# Side-chain choices in a minibinder for a bacterial DUF433 domain-containing protein

The target is a DUF433 domain-containing protein from bacteria.

Target sequence: MANLAKRITVDLEQCGGRPCIRGMRVRVTDVLDLLAVGLTPEQVISELPYVELDDVRACIRFASQRLDHTVVTEESSGLTPNCHLVLHFG

Starting binder sequence: SYAREFRAYMAEARRLVPRLPESEQPEFRRIIRNFADNAPPWDPTTNARIARALYRYMVRKIAQ

Predicted structure:
Amino acid sequence: MANLAKRITVDLEQCGGRPCIRGMRVRVTDVLDLLAVGLTPEQVISELPYVELDDVRACIRFASQRLDHTVVTEESSGLTPNCHLVLHFG
Amino acid sequence: SYAREFRAYMAEARRLVPRLPESEQPEFRRIIRNFADNAPPWDPTTNARIARALYRYMVRKIAQ
Repeated sequence: MANLAKRITVDLEQCGGRPCIRGMRVRVTDVLDLLAVGLTPEQVISELPYVELDDVRACIRFASQRLDHTVVTEESSGLTPNCHLVLHFG
Repeated sequence: SYAREFRAYMAEARRLVPRLPESEQPEFRRIIRNFADNAPPWDPTTNARIARALYRYMVRKIAQ
């Protein structure tokens, strides 16, 4: 079984900091959105020939791991004098 | 160009949404908006392929 974590790359200079597949310009969100509307992983790789089945699995794993975190919205206008940790829901 | 191709597939996908079951239309609208709003300008080829994948899926789904 391939190491799925290594299939997802984040590069501020090339993808604007968005998670992408193996340095390619296919975003994790692109794959997940296609799956969400009903494409199978096989249909995804048929339409995106540089994407492999394990890349689709890596996208799912990446999303699963990020959802396993506390979600904190940005401070809106409150009087929070000091906040050392602000998590963005993405 | 690939940028024109992307816009054409996205326009066609938008046109097909009303032909989907009503219960499914909001999710397709959301994803079409997400693709259109977040398509990176640095890879028009990939953008066009993703839009084509969505469009082709919708055509097949409507034909069923």

All structures and binding effects described here are computed predictions, not measurements.

## The helical face against target Asp30, Asp33 and Leu34

The first step puts histidine in place of Phe35, in the binder's helix 2. The variant is predicted to bind far better than the starting design. Phe35 lies against target Asp33 and Leu34, whereas His35 has no persistent partner on the target. The gain may come from removing a bulky, nonpolar ring from beside a carboxylate that prefers water or polar neighbors. This variant becomes the reference, the best design so far, on which each new step is built and judged.

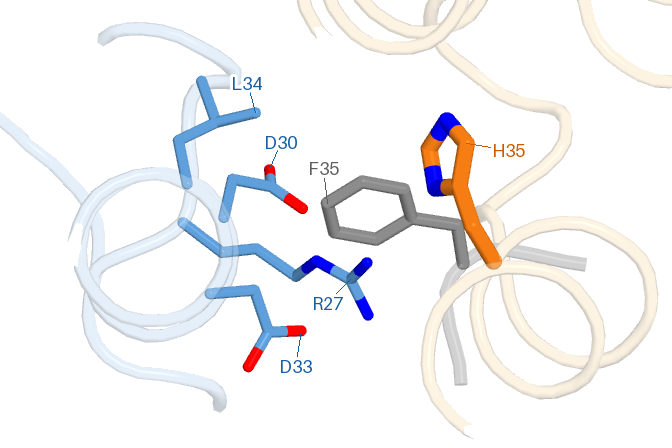
Histidine in place of Phe35, with the old side chain gray, the new one orange, and target Arg27, Asp30, Asp33 and Leu34 blue. Throughout, dashed lines are the polar contacts of just the one model drawn; only those that persist from model to model count as bonds in the text.

Next, helix 3 receives arginine in place of Ile50 and leucine in place of Ala53. The pair scores far below the reference and is dropped. Ile50 rests on target Asp30, and Ala53 fits against target Leu34 and Glu47; after mutation, the binder cannot be placed reliably. Larger side chains may crowd this face, though either could be responsible.

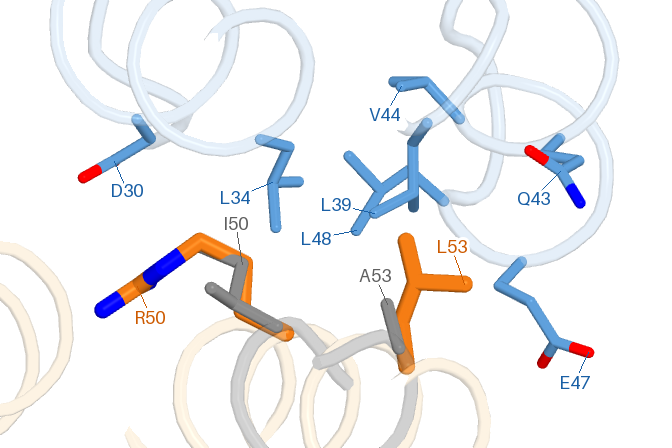
Arginine in place of Ile50 and leucine in place of Ala53, near target Asp30, Leu34, Glu47 and Leu48.

Leucine in place of Thr46, early in helix 3, is predicted to bind worse. Both side chains reach target Val26, but only threonine has a hydroxyl, and the hydrogen bond to target Tyr50 disappears with it. Extra nonpolar surface apparently does not repay that loss, so Thr46 stays.

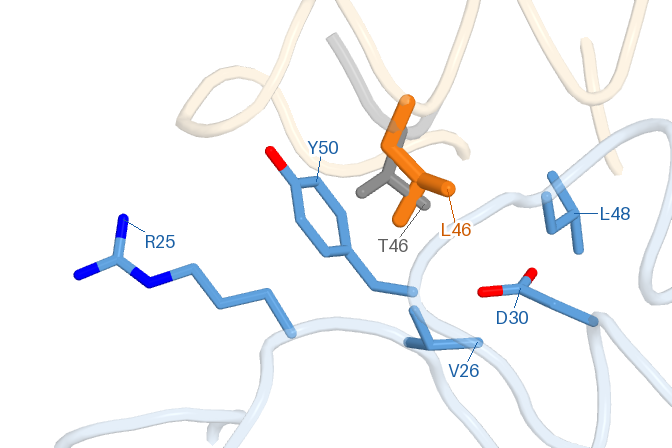
Leucine in place of Thr46, with target Arg25, Val26 and Tyr50.

## Helix 3 and the surface around target Glu47

Phenylalanine in place of Arg60, near the end of helix 3, scores level with the reference. Either residue only grazes target Gln43, which may explain why such different chemistry matters so little. Contacts appear elsewhere, including one between binder Ile50 and target Leu34, but bring no net benefit. Arg60 is retained.

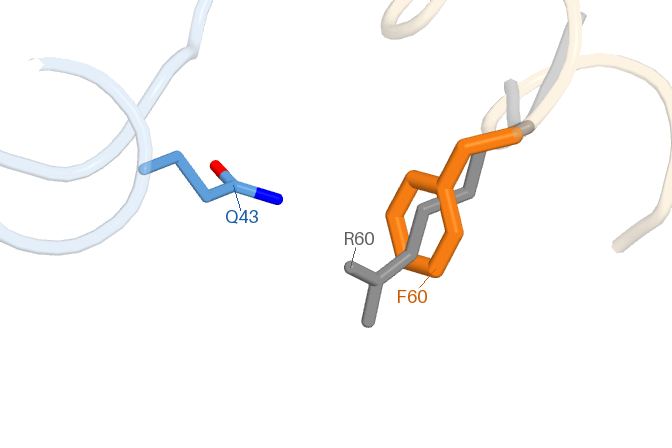
Phenylalanine in place of Arg60, beside target Gln43.

With methionine in place of Arg49 and histidine in place of Ala53, both in helix 3, the design is a far poorer predicted binder. In the reference, Arg49 leans on target Tyr50 and Ala53 on target Leu34 and Glu47. The variant has no dependable bound arrangement and is set aside. Enlarging position 53 is again a possible cause, but its effect cannot be separated from the loss of Arg49.

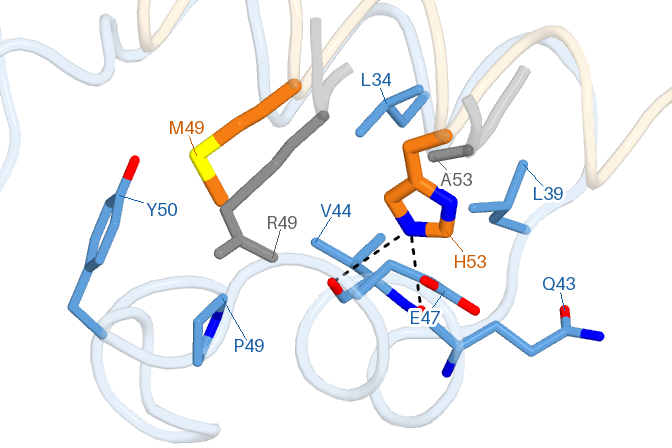
Methionine in place of Arg49 and histidine in place of Ala53, near target Leu34, Glu47, Pro49 and Tyr50.

Farther along the helix, leucine in place of Tyr57 leaves predicted binding about the same. Tyrosine covers target Val37, Gly38 and Leu39 and hydrogen-bonds to the Val37 backbone. Leucine keeps the nonpolar contacts with Val37 and Leu39 but cannot form the bond, while binder Leu54 takes over from Ala53 against target Leu34. The aromatic ring thus seems dispensable, although the reference is unchanged.

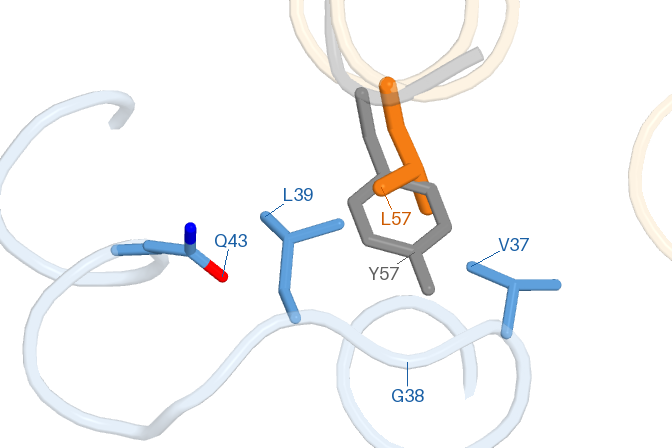
Leucine in place of Tyr57, with target Val37, Gly38 and Leu39.

The next step places tyrosine at Arg52 and histidine at Arg56 in helix 3. Together they are expected to hurt binding. Both arginines form salt bridges with target Glu47. His56 still touches and hydrogen-bonds to that glutamate, but Tyr52 hardly reaches it. Largely neutral rings appear to be poor substitutes for positive charge here, and the arginines stay.

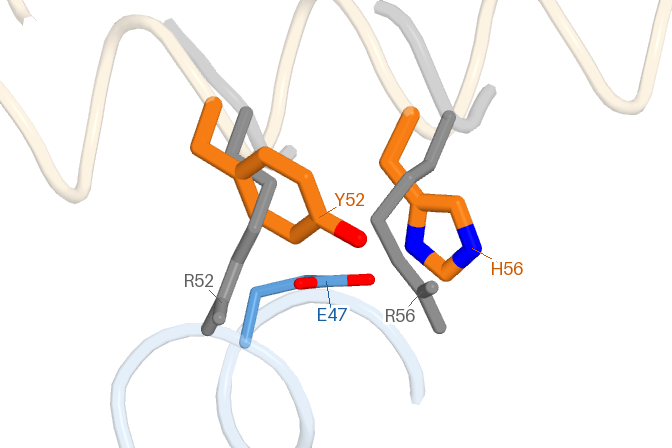
Tyrosine in place of Arg52 and histidine in place of Arg56, beside target Glu47.

A variant with glutamate in place of Asn38 in helix 2 and leucine in place of Ala53 in helix 3 scores below the reference. Glu38 exchanges a backbone hydrogen bond with target Arg27 for salt bridges to target Arg18 and Arg27, while binder Pro40 loses contact with Arg27. Leu53 keeps target Glu47 but meets Val44 instead of Leu34. Leucine can therefore be accommodated, though perhaps at a cost, and new salt bridges do not guarantee a gain. Neither mutation is kept.

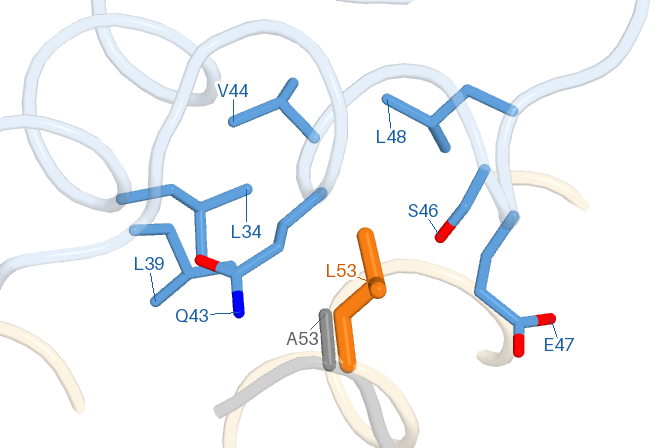
Leucine in place of Ala53, among target Leu34, Val44 and Glu47.

Threonine in place of Asp43, in the loop before helix 3, is combined with glutamine in place of Tyr57. This design is predicted to bind better. Thr43 lies against target Arg25, as the aspartate does. Gln57 preserves contact with target Val37 and Leu39 and hydrogen-bonds to the backbone of Gly38 as well as Val37. A flexible amide plausibly suits this exposed backbone, but the credit belongs to the pair, and both enter the reference.

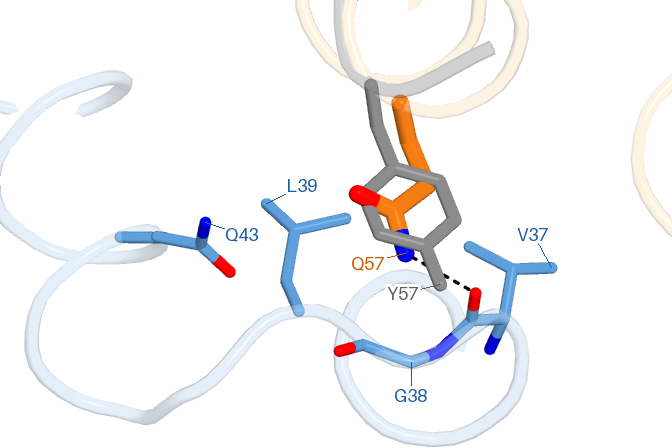
Glutamine in place of Tyr57, with target Val37, Gly38 and Leu39.

On its own, tyrosine in place of Arg56 gives a far poorer predicted binder. The salt bridge to target Glu47 vanishes, the tyrosine finds no lasting contact, and binder Leu54 parts from target Leu34. This single mutation points directly to position 56, probably through its bond to the glutamate. Arg56 remains.

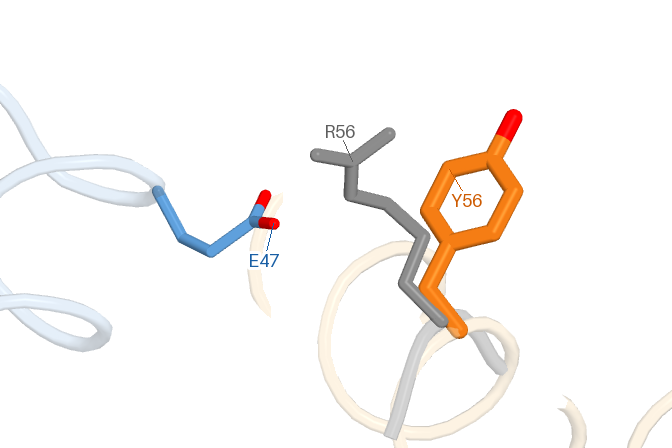
Tyrosine in place of Arg56, near target Glu47.

Tyrosine in place of Arg49 and histidine in place of Gln57 together score on a par with the reference. Arg49 stretches across target Leu48, Pro49 and Tyr50, whereas Tyr49 meets only the proline. His57 keeps the hydrogen bond to the backbone of target Val37 and touches Gly38 without bonding to it. Both helix 3 positions appear fairly tolerant, unless opposing effects cancel. The pair is not carried forward.

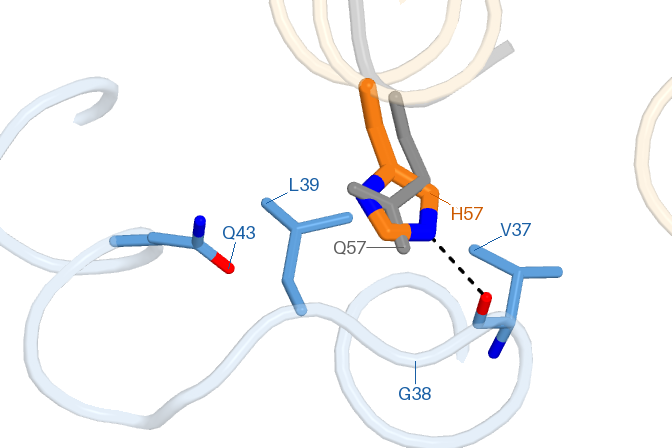
Histidine in place of Gln57, with target Val37, Gly38 and Leu39.

## Helix 2 and the loop beside target Arg25

In helix 2, valine in place of Phe28 makes little difference to predicted binding. The phenyl ring sits against target Val37, which the shorter valine only brushes. That contact seems to contribute little, perhaps because binder Ile31 and Gln57 also cover Val37. The reference keeps Phe28.

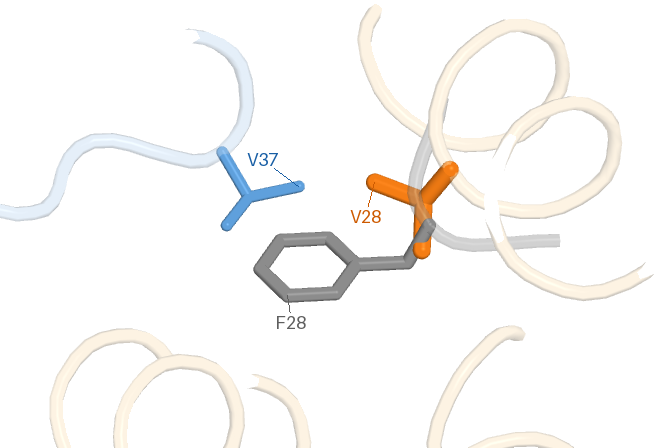
Valine in place of Phe28, beside target Val37.

Aspartate in place of Pro41, in the binder's loop, is expected to help binding. The proline makes no consistent contact, whereas Asp41 forms a backbone hydrogen bond with target Arg25. Neighboring Trp42 gains contacts with target Cys20 and Arg27 and a hydrogen bond to the Arg25 backbone, although binder Pro40 and Thr43 give up some packing. Proline restricts the main chain and lacks an amide hydrogen, so replacing it may let the loop settle more closely. Asp41 joins the reference.

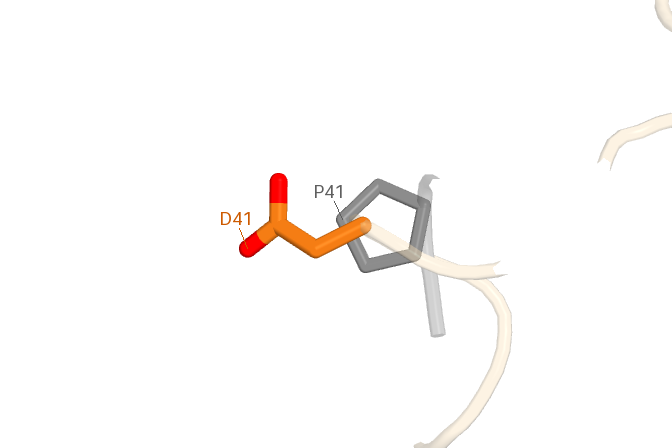
Aspartate in place of Pro41, with no target residue near enough to be drawn.

## The helices across target Leu34, Val37 and Glu47

With lysine in place of Arg52 and arginine in place of Leu54, both in helix 3, the design is predicted to bind worse. Lysine retains the positive charge but not the salt bridge to target Glu47. Arg54 only skims target Leu34 and Val37, where leucine makes a nonpolar contact with Leu34. The missing bridge, a charge beside a hydrophobic patch, or both could outweigh a new salt bridge from binder Asp41 to target Arg18. The reference stands.

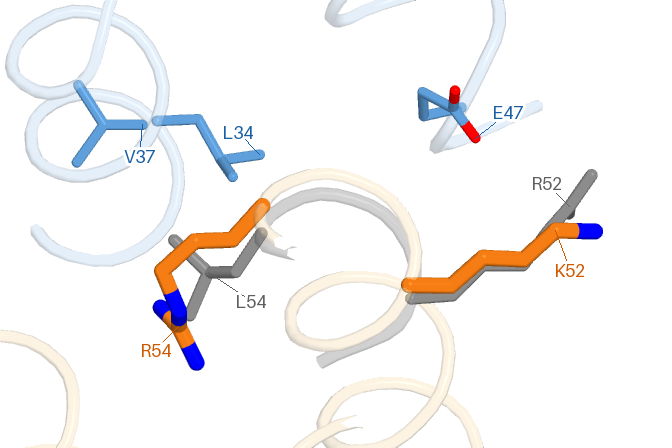
Lysine in place of Arg52 and arginine in place of Leu54, with target Leu34, Val37 and Glu47.

Valine in place of Arg52, together with alanine in place of Arg56, scores far below the reference. These short, uncharged side chains scarcely reach target Glu47, and the salt bridges are lost. The drop is larger than with the earlier tyrosine and histidine pair, possibly because histidine still offers a hydrogen bond, though the references differ. Both mutations are discarded.

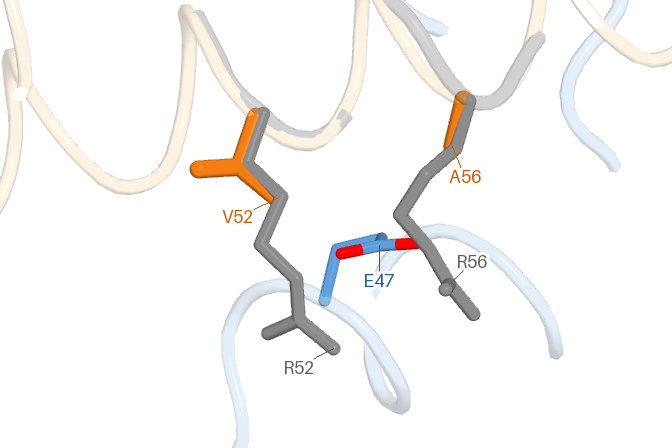
Valine in place of Arg52 and alanine in place of Arg56, near target Glu47.

Tyrosine in place of Arg56 is now tested in the reference carrying Asp41, and it is expected to hurt binding greatly. Again the salt bridge to target Glu47 is lost with nothing stable to replace it. Binder Thr43 and Gln57 also lose hydrogen bonds to target Arg25 and Gly38, respectively. The altered loop evidently does not compensate, so Arg56 is kept.

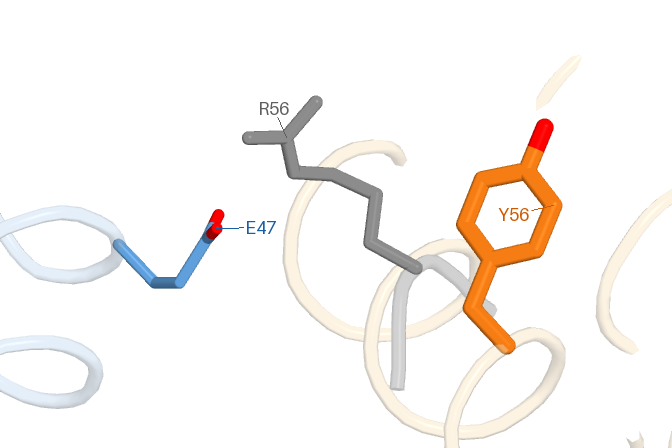
Tyrosine in place of Arg56, shown with target Glu47.

Another step introduces valine in place of Ile31 in helix 2 and leucine in place of Ile50 in helix 3. The result is a better predicted binder and becomes the reference. Each position keeps its target partners: Asp33 and Val37 for Val31, and Asp30, Leu34 and Leu48 for Leu50. These unchanged contacts do not explain the gain. Elsewhere, binder Glu27 reaches target Ala36, and binder Asn38 hydrogen-bonds to target Arg18 and rests against Arg27. The pair may therefore seat the helices a little differently.

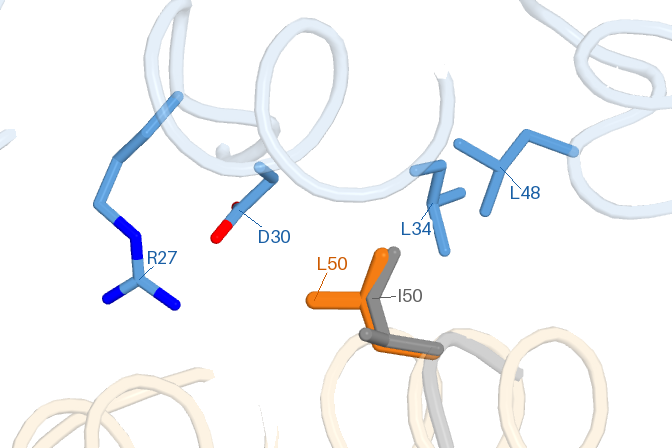
Leucine in place of Ile50, with target Arg27, Asp30, Leu34 and Leu48.

## The interface as a whole

The best design of the series carries Val31, His35, Asp41, Thr43, Leu50 and Gln57. It is predicted to bind far better than the start, with a confidently modelled interface.

Final binder sequence: SYAREFRAYMAEARRLVPRLPESEQPEFRRVIRNHADNAPDWTPTTNARLARALYRQMVRKIAQ

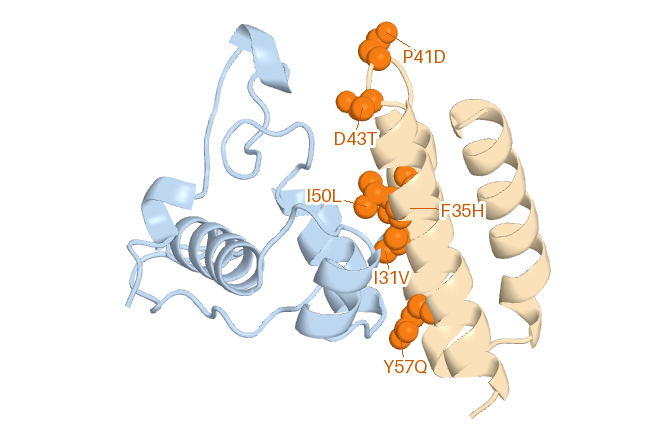
The final complex, with the target pale blue, the binder pale orange, and side chains that differ from the start as orange spheres.

The predictions favor long, positive side chains opposite target Glu47. The evidence is clearest for binder Arg56, while Arg52 is only changed in pairs. Over target Leu34, Val37 and Leu48, they favor aliphatic residues, supplied by binder Val31, Leu50, Ala53 and Leu54. Binder position 57 accepts several side chains, and the glutamine of the best design bonds to the backbone of target Val37 and Gly38. Near target Asp33, which binder Arg30 and Asn34 engage, position 35 does much better with histidine than with phenylalanine.

Around target Arg25, the preferred binder has aspartate at 41, the unvaried Trp42 lying against the target, and a small, polar threonine at 46. Binder positions 28 and 60 appear to matter little. The predictions argue against proline at 41, leucine at 46, removal of the arginines facing Glu47 and, on the less direct evidence of paired mutations, bulk at 53 or charge at 50 and 54.